# Mutating a nanobody against a TfoX C-terminal domain-containing protein

The starting design is a 120-residue nanobody that sits mainly against one helix of its target, a TfoX C-terminal domain-containing protein from Betaproteobacteria. All structures and outcomes here are computed predictions, and none comes from an experiment.

Target sequence: MPTPHDLPGLGPKSMDMLAAAGIHGRADLEALGSVRAYLRVKAAGQNASLNLLWAMEGALTGQDWRKVARAERTRLLLELDAAQEAMRP

Starting nanobody: EVQLVESGGGVVQPGGSLRLSCAASGFTMGDYLTYWYRQAAGIERELIAAIDPDGEITYVDSVKGRFTISRDNSENTMYLQMNSLRAEDTGLYYCATIQERGGDIIISYWGQGTLVTVSS

The nanobody's CDR1 residues Leu33 and Tyr35, with framework Leu47, cover target Thr74, Leu77 and Leu78, while framework Arg45 rests on target Glu85. In CDR3, Ile98 and Ile106 together lie against target Leu50, Leu80 and Asp81.

Polar contacts surround this largely hydrophobic center. Binder Tyr35 and Ser108 hydrogen-bond to target Asp81, binder Glu100 forms a salt bridge with target Arg73, and binder Asp104 makes a backbone hydrogen bond to target Lys42.

Every mutation is in the nanobody. Each mutant is built from and compared with the best design so far, called the reference.

## Ile98His and Ile106Met

What happens when these CDR3 isoleucines become histidine and methionine?

Prediction: The mutant ranks far lower. The isoleucines flank target Leu80, and without them no reliable pose emerges. A polar ring and a flexible chain may suit this greasy patch poorly, though their effects cannot be separated.

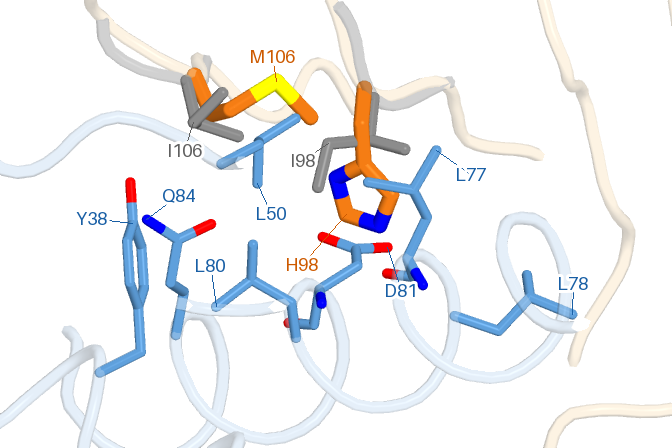
Ile98His and Ile106Met overlaid on the reference pose, with old side chains gray, new ones orange, and target residues, including Leu50, Leu80 and Asp81, blue. Here and below, any dashes link polar atoms that lie close in one sampled model; the text follows the consensus of the predictions, so the two can differ.

## Ile98Trp and Ser108Asn

How does CDR3 respond to two larger side chains?

Prediction: The pair is computed to be strongly unfavorable. Both original residues contact target Asp81, whereas the mutant cannot be placed with confidence. Crowding against the helix is one possible cause.

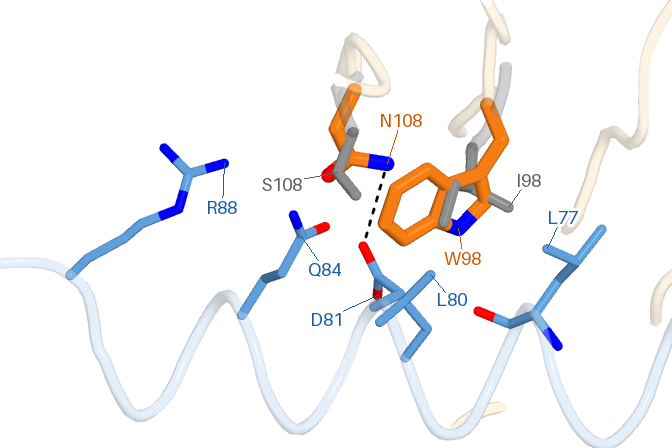
Ile98Trp and Ser108Asn near target Leu80, Asp81 and Gln84.

## Gly103Asp and Ile106Asp

What do two more aspartates do in CDR3?

Prediction: They bring a large predicted loss, with no dependable pose. In the reference, Gly103 only grazes target Ser49 and Leu50, while Ile106 packs against Leu50 and Leu80. Burying a charge between those leucines is probably costly, and replacing glycine may also strain the loop.

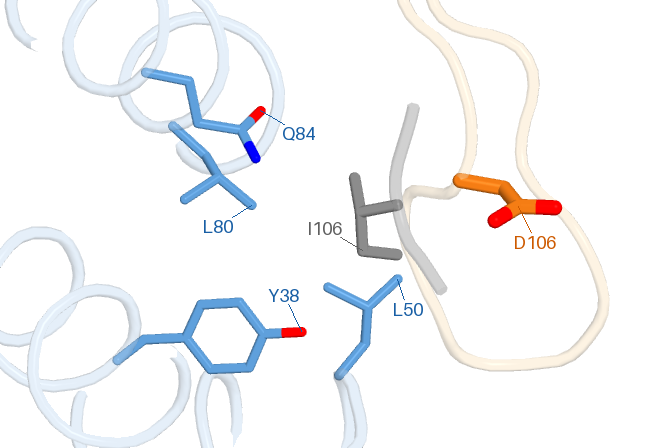
Ile106Asp among target Tyr38, Leu50, Leu80 and Gln84.

## Ser108Lys

How does lysine compare with serine where CDR3 meets target Asp81?

Prediction: Predicted affinity decreases. Serine's hydrogen bond gives way to packing on Asp81 and salt bridges with target Asp81 and Glu85. These look attractive, but may not repay the cost of immobilizing a long side chain and stripping away its water.

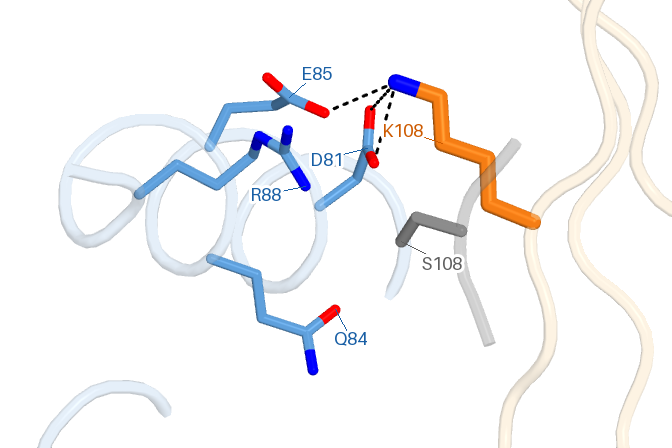
Ser108Lys beside target Asp81, Gln84, Glu85 and Arg88.

## Leu33Trp

What if the CDR1 leucine grows into tryptophan?

Prediction: This mutation is predicted to destabilize the complex severely. Leucine nestles against target Thr74, Leu77 and Leu78, while tryptophan leaves the binding arrangement uncertain. The site seems to select for size and shape as well as hydrophobicity.

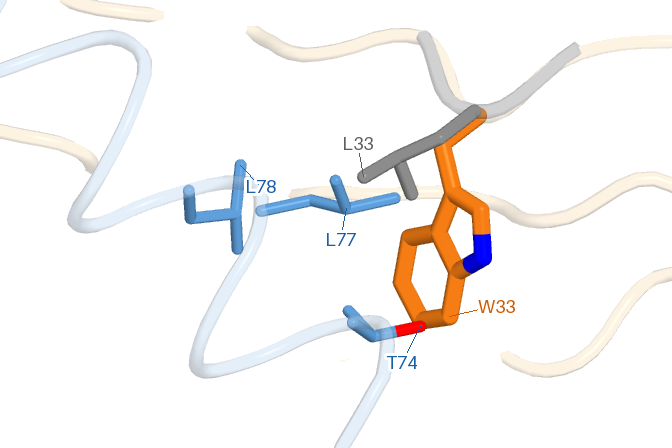
Leu33Trp overlaid on the reference pose, with target Thr74, Leu77 and Leu78.

## Leu33Asn, Tyr35Val and Asp104Phe

How do two CDR1 mutations combine with a phenylalanine in CDR3?

Prediction: Predicted affinity falls sharply. The original residues supply packing around target Leu78 and hydrogen bonds to Asp81 and Lys42, and the mutant has no trustworthy pose. Thinner hydrophobic cover on the helix may contribute, but no single mutation can be blamed.

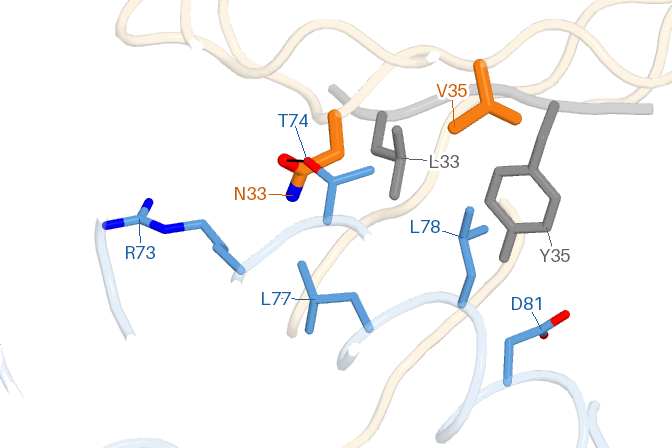
Leu33Asn and Tyr35Val near target Thr74, Leu77, Leu78 and Asp81.

## Asp104Gly

What follows from removing this CDR3 side chain altogether?

Prediction: The mutant ranks higher and becomes the reference. The backbone hydrogen bond at position 104 switches from target Lys42 to Tyr38, and binder Gly103 picks up Lys42. Binder Ile98 and Ile106 add packing on target Leu78 and Asp81, respectively. Glycine's backbone freedom plausibly lets the loop settle closer.

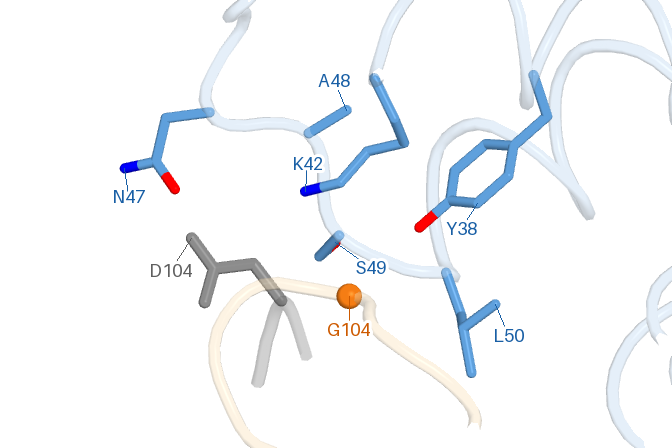
Asp104Gly near target Tyr38, Lys42 and Leu50.

## Leu33Trp, Glu100Asp and Gly104Asn

How does the CDR1 tryptophan fare alongside two CDR3 mutations?

Prediction: The combination ranks far lower and yields no reliable pose. Leu33Trp, already unfavorable alone, could be enough. The shorter aspartate may also struggle to reach target Arg73, and asparagine could disturb the backbone bond to target Tyr38.

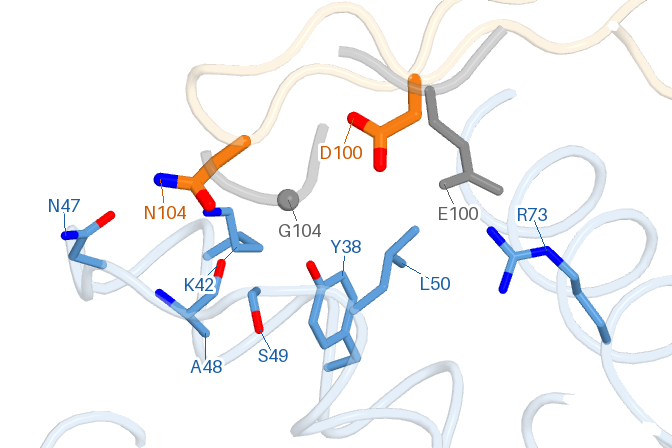
Gly104Asn and Glu100Asp overlaid on the reference pose, with target Tyr38, Lys42, Leu50 and Arg73.

## Ser108Tyr

What if this CDR3 hydroxyl sits on an aromatic ring?

Prediction: The result is a predicted loss. Tyrosine packs on target Asp81 and Gln84 and hydrogen-bonds to Gln84 instead of Asp81. Other contacts appear, including a salt bridge from binder Arg45 to Asp81. However, Ile98 leaves target Leu78 and Asp81, and Gly103 releases Lys42, suggesting that the ring displaces CDR3.

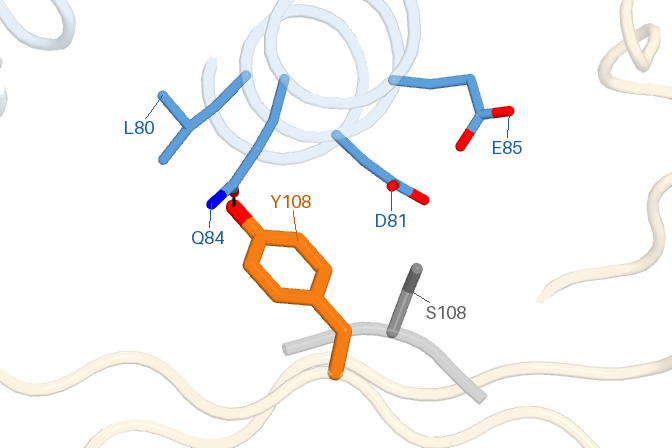
Ser108Tyr beside target Leu80, Asp81, Gln84 and Glu85.

## Ala50Phe

What does a phenyl ring do at this CDR2 position?

Prediction: It is computed to be unfavorable. Alanine only brushes target Thr74, whereas phenylalanine packs against Thr74 and Leu78. Meanwhile binder Leu33 loses target Leu77, so the new packing may come at the expense of an existing fit.

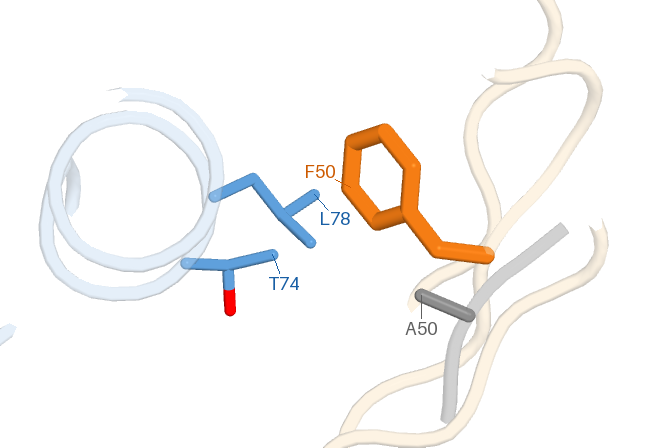
Ala50Phe next to target Thr74 and Leu78.

## Met29Ile, Ile57Leu and Arg101Tyr

What comes of one mutation in each CDR, all outside the main contact surface?

Prediction: Predicted affinity increases, and all three join Asp104Gly in the reference. None of these positions touches the target consistently before or after, so contacts do not explain the gain. An effect on loop shape is possible, with no way to assign individual credit.

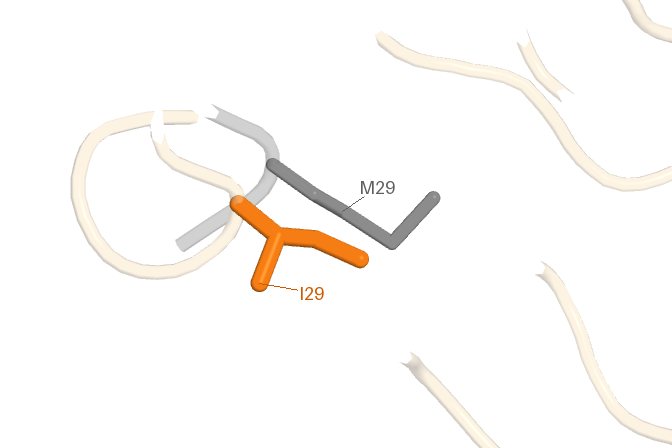
Met29Ile, with no target residue near enough to draw.

## Glu100Phe, Ile106Thr and Ser108Asn

What happens when three CDR3 contact residues change together?

Prediction: A large predicted loss follows, and the pose is unresolved. In the current reference, Ile106 packs on target Leu80, Asp81 and Gln84, with a backbone hydrogen bond to Gln84. Threonine offers less hydrophobic surface, phenylalanine cannot keep the salt bridge to target Arg73, and asparagine may upset serine's bond to Asp81. Any of these could contribute.

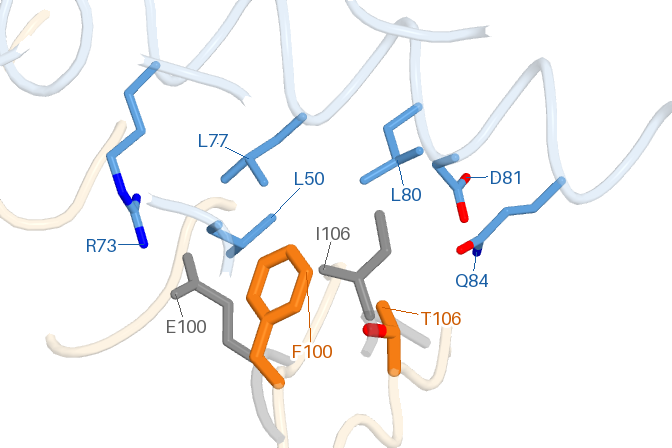
Ile106Thr and Glu100Phe overlaid on the reference pose, with target Leu50, Arg73 and Leu80.

## Ile105Trp and Ile106Val

What if one CDR3 isoleucine grows while its neighbor shrinks?

Prediction: The mutant ranks lower. Tryptophan reaches target Lys42 and Gln84, where Ile105 has no lasting contact. Valine keeps target Leu80, Asp81 and the backbone bond to Gln84, but stops packing on Gln84. The added ring apparently does not offset the smaller neighbor.

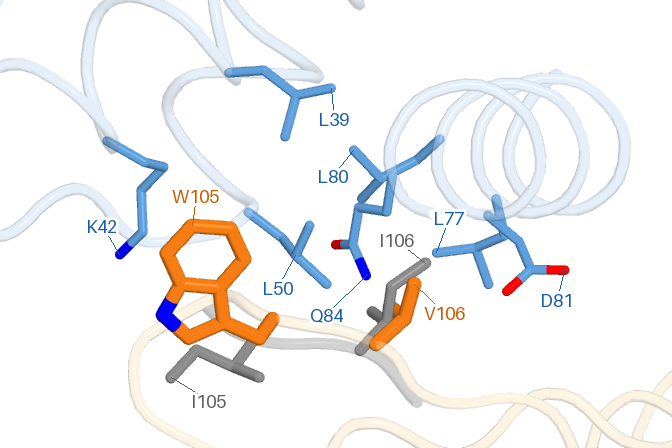
Ile105Trp and Ile106Val near target Lys42, Leu80, Asp81 and Gln84.

## Pro53Asn

Does it matter if CDR2 trades its proline for asparagine?

Prediction: The swap is computed to be strongly unfavorable. Neither residue holds a steady contact with the target, so the interface offers no direct explanation. Proline restricts the backbone, and removing it might alter the loop's shape in this sequence.

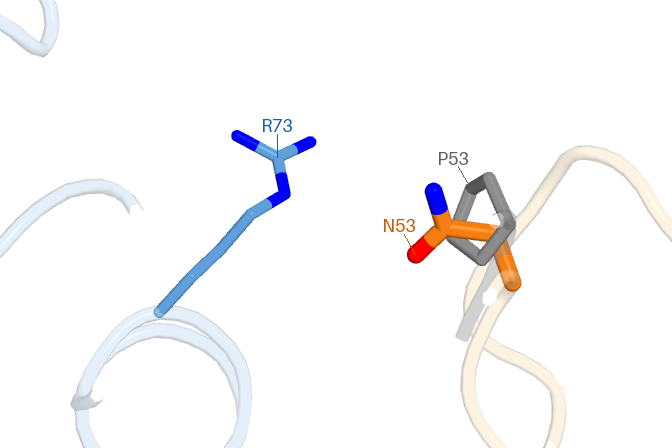
Pro53Asn with target Arg73.

## Glu56Ile and Ile106Val

How does a hydrophobic swap in CDR2 pair with valine in CDR3?

Prediction: Predicted affinity drops steeply. Position 56 makes no persistent target contact in either form. Valine packs on target Leu50 in place of Leu80, Asp81 and Gln84, and binder Ile98 loses target Leu78. CDR3 appears to loosen its hold on the helix.

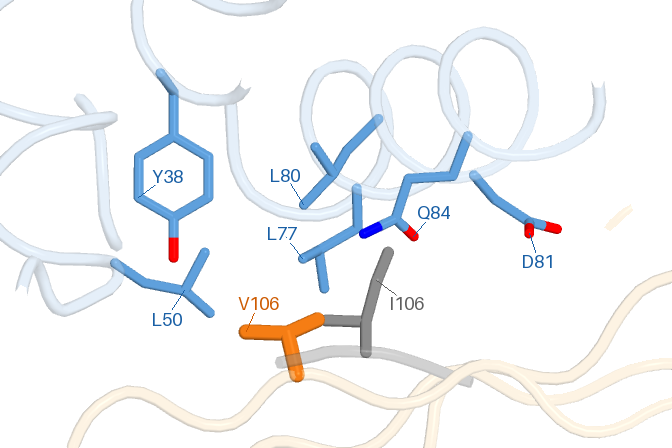
Ile106Val among target Leu50, Leu80, Asp81 and Gln84.

## Tyr35Trp and Ile106Gln

What do a larger CDR1 ring and a polar CDR3 side chain do together?

Prediction: They are predicted to destabilize the complex greatly. Tryptophan keeps target Leu78 and adds Asp81, which Tyr35 does not pack on in this reference. Glutamine keeps target Leu80 and hydrogen-bonds to Tyr38, but gives up Asp81 and Gln84. Although binder Arg45 gains a salt bridge to Asp81, binder Ile98 and Gly103 lose contacts, which suggests a shifted CDR3.

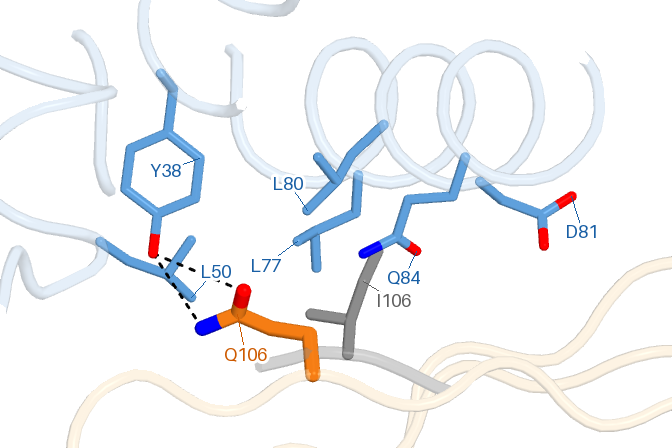
Ile106Gln near target Tyr38, Leu80, Asp81 and Gln84.

## Ile106Val

What does this CDR3 valine do on its own?

Prediction: It ranks lower. Packing moves from target Leu80, Asp81 and Gln84 to Leu50, and binder Ile98 loses Leu78, although Tyr35 regains Asp81. Binder Gly104 abandons target Tyr38 and takes over Lys42 from Gly103. Isoleucine's extra carbon seems to help position the whole loop.

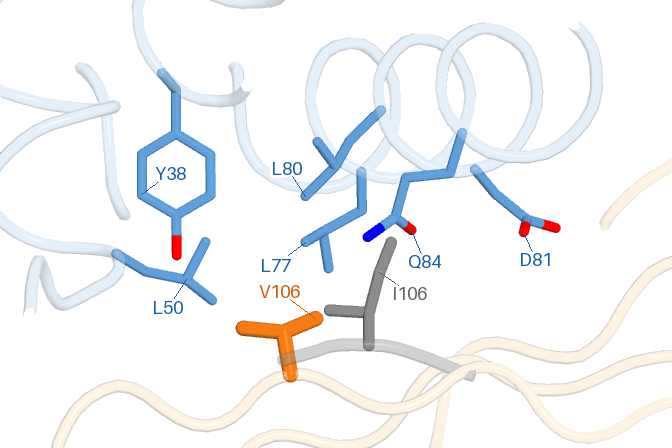
Ile106Val with target Tyr38, Leu50, Leu80 and Gln84.

## Leu33Asn and Ser108His

How do an amide in CDR1 and a histidine in CDR3 fare?

Prediction: The mutant ranks far below the reference and has no convincing pose. Asparagine is probably a poor substitute for leucine against target Leu77 and Leu78, and histidine may be too bulky to reproduce serine's bond to target Asp81.

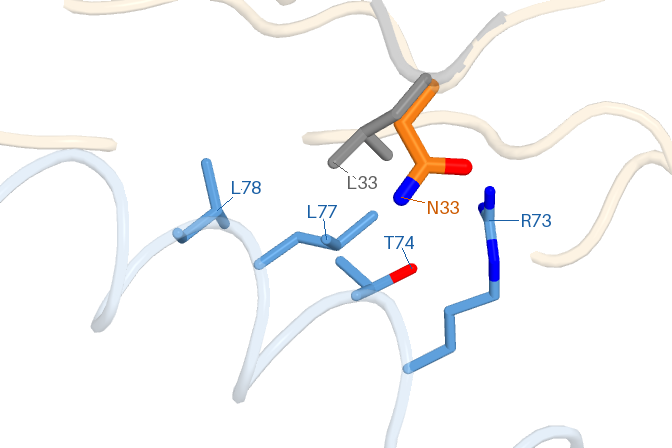
Leu33Asn overlaid on the reference pose, with target Arg73, Thr74, Leu77 and Leu78.

## Pro53Asn and Glu56Ile

What happens when these two CDR2 mutations meet?

Prediction: The pair gives a predicted gain and is carried forward. Neither original residue has a steady target contact, while Asn53 now grazes target Arg73 and Ile56 grazes Arg70. Such light touches hardly explain the result. Pro53Asn alone ranks far lower, as does Glu56Ile with Ile106Val, so the effects appear to depend on context, perhaps through CDR2's shape.

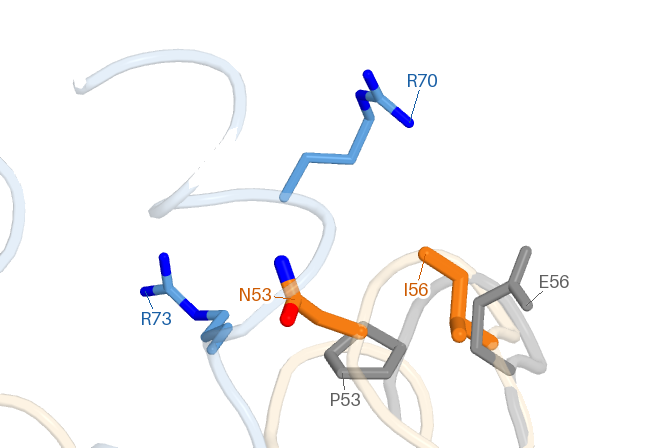
Pro53Asn and Glu56Ile with target Arg70 and Arg73.

## The final design

The best design overall carries Met29Ile, Pro53Asn, Glu56Ile, Ile57Leu, Arg101Tyr and Asp104Gly. It ranks far higher than the start, and its interface is predicted with confidence.

Final nanobody: EVQLVESGGGVVQPGGSLRLSCAASGFTIGDYLTYWYRQAAGIERELIAAIDNDGILTYVDSVKGRFTISRDNSENTMYLQMNSLRAEDTGLYYCATIQEYGGGIIISYWGQGTLVTVSS

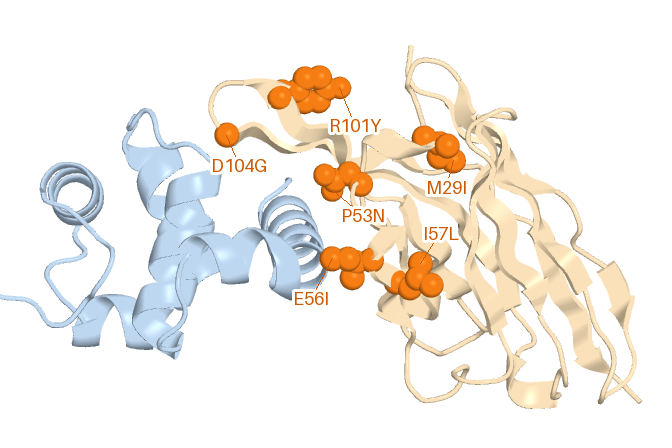
The final complex, with the target pale blue, the binder pale orange, and side chains that differ from the start as orange spheres.

## What this target wants from a binder

The predictions favor medium-sized aliphatic side chains against the target's leucines. Binder Leu33 and Ile98 cover target Leu77 and Leu78, with binder Tyr35 and Leu47 also on Leu78, while binder Ile106 spans target Leu50, Leu80 and Asp81. Even valine ranks below isoleucine at 106.

Around that center, the favored designs keep Glu100 paired with target Arg73 and a small Ser108 bonded to target Asp81. Glycines at 103 and 104 provide backbone hydrogen bonds to target Lys42 and Tyr38.

The predictions disfavor extra bulk at binder positions 33, 50 and 108, even where it adds contacts. Every combination placing a polar residue at 33, 98 or 106 also ranks far lower. The predicted gains come from preserving the core side chains, using glycine at 104, and changing peripheral loop residues, whose effects are best judged in combination.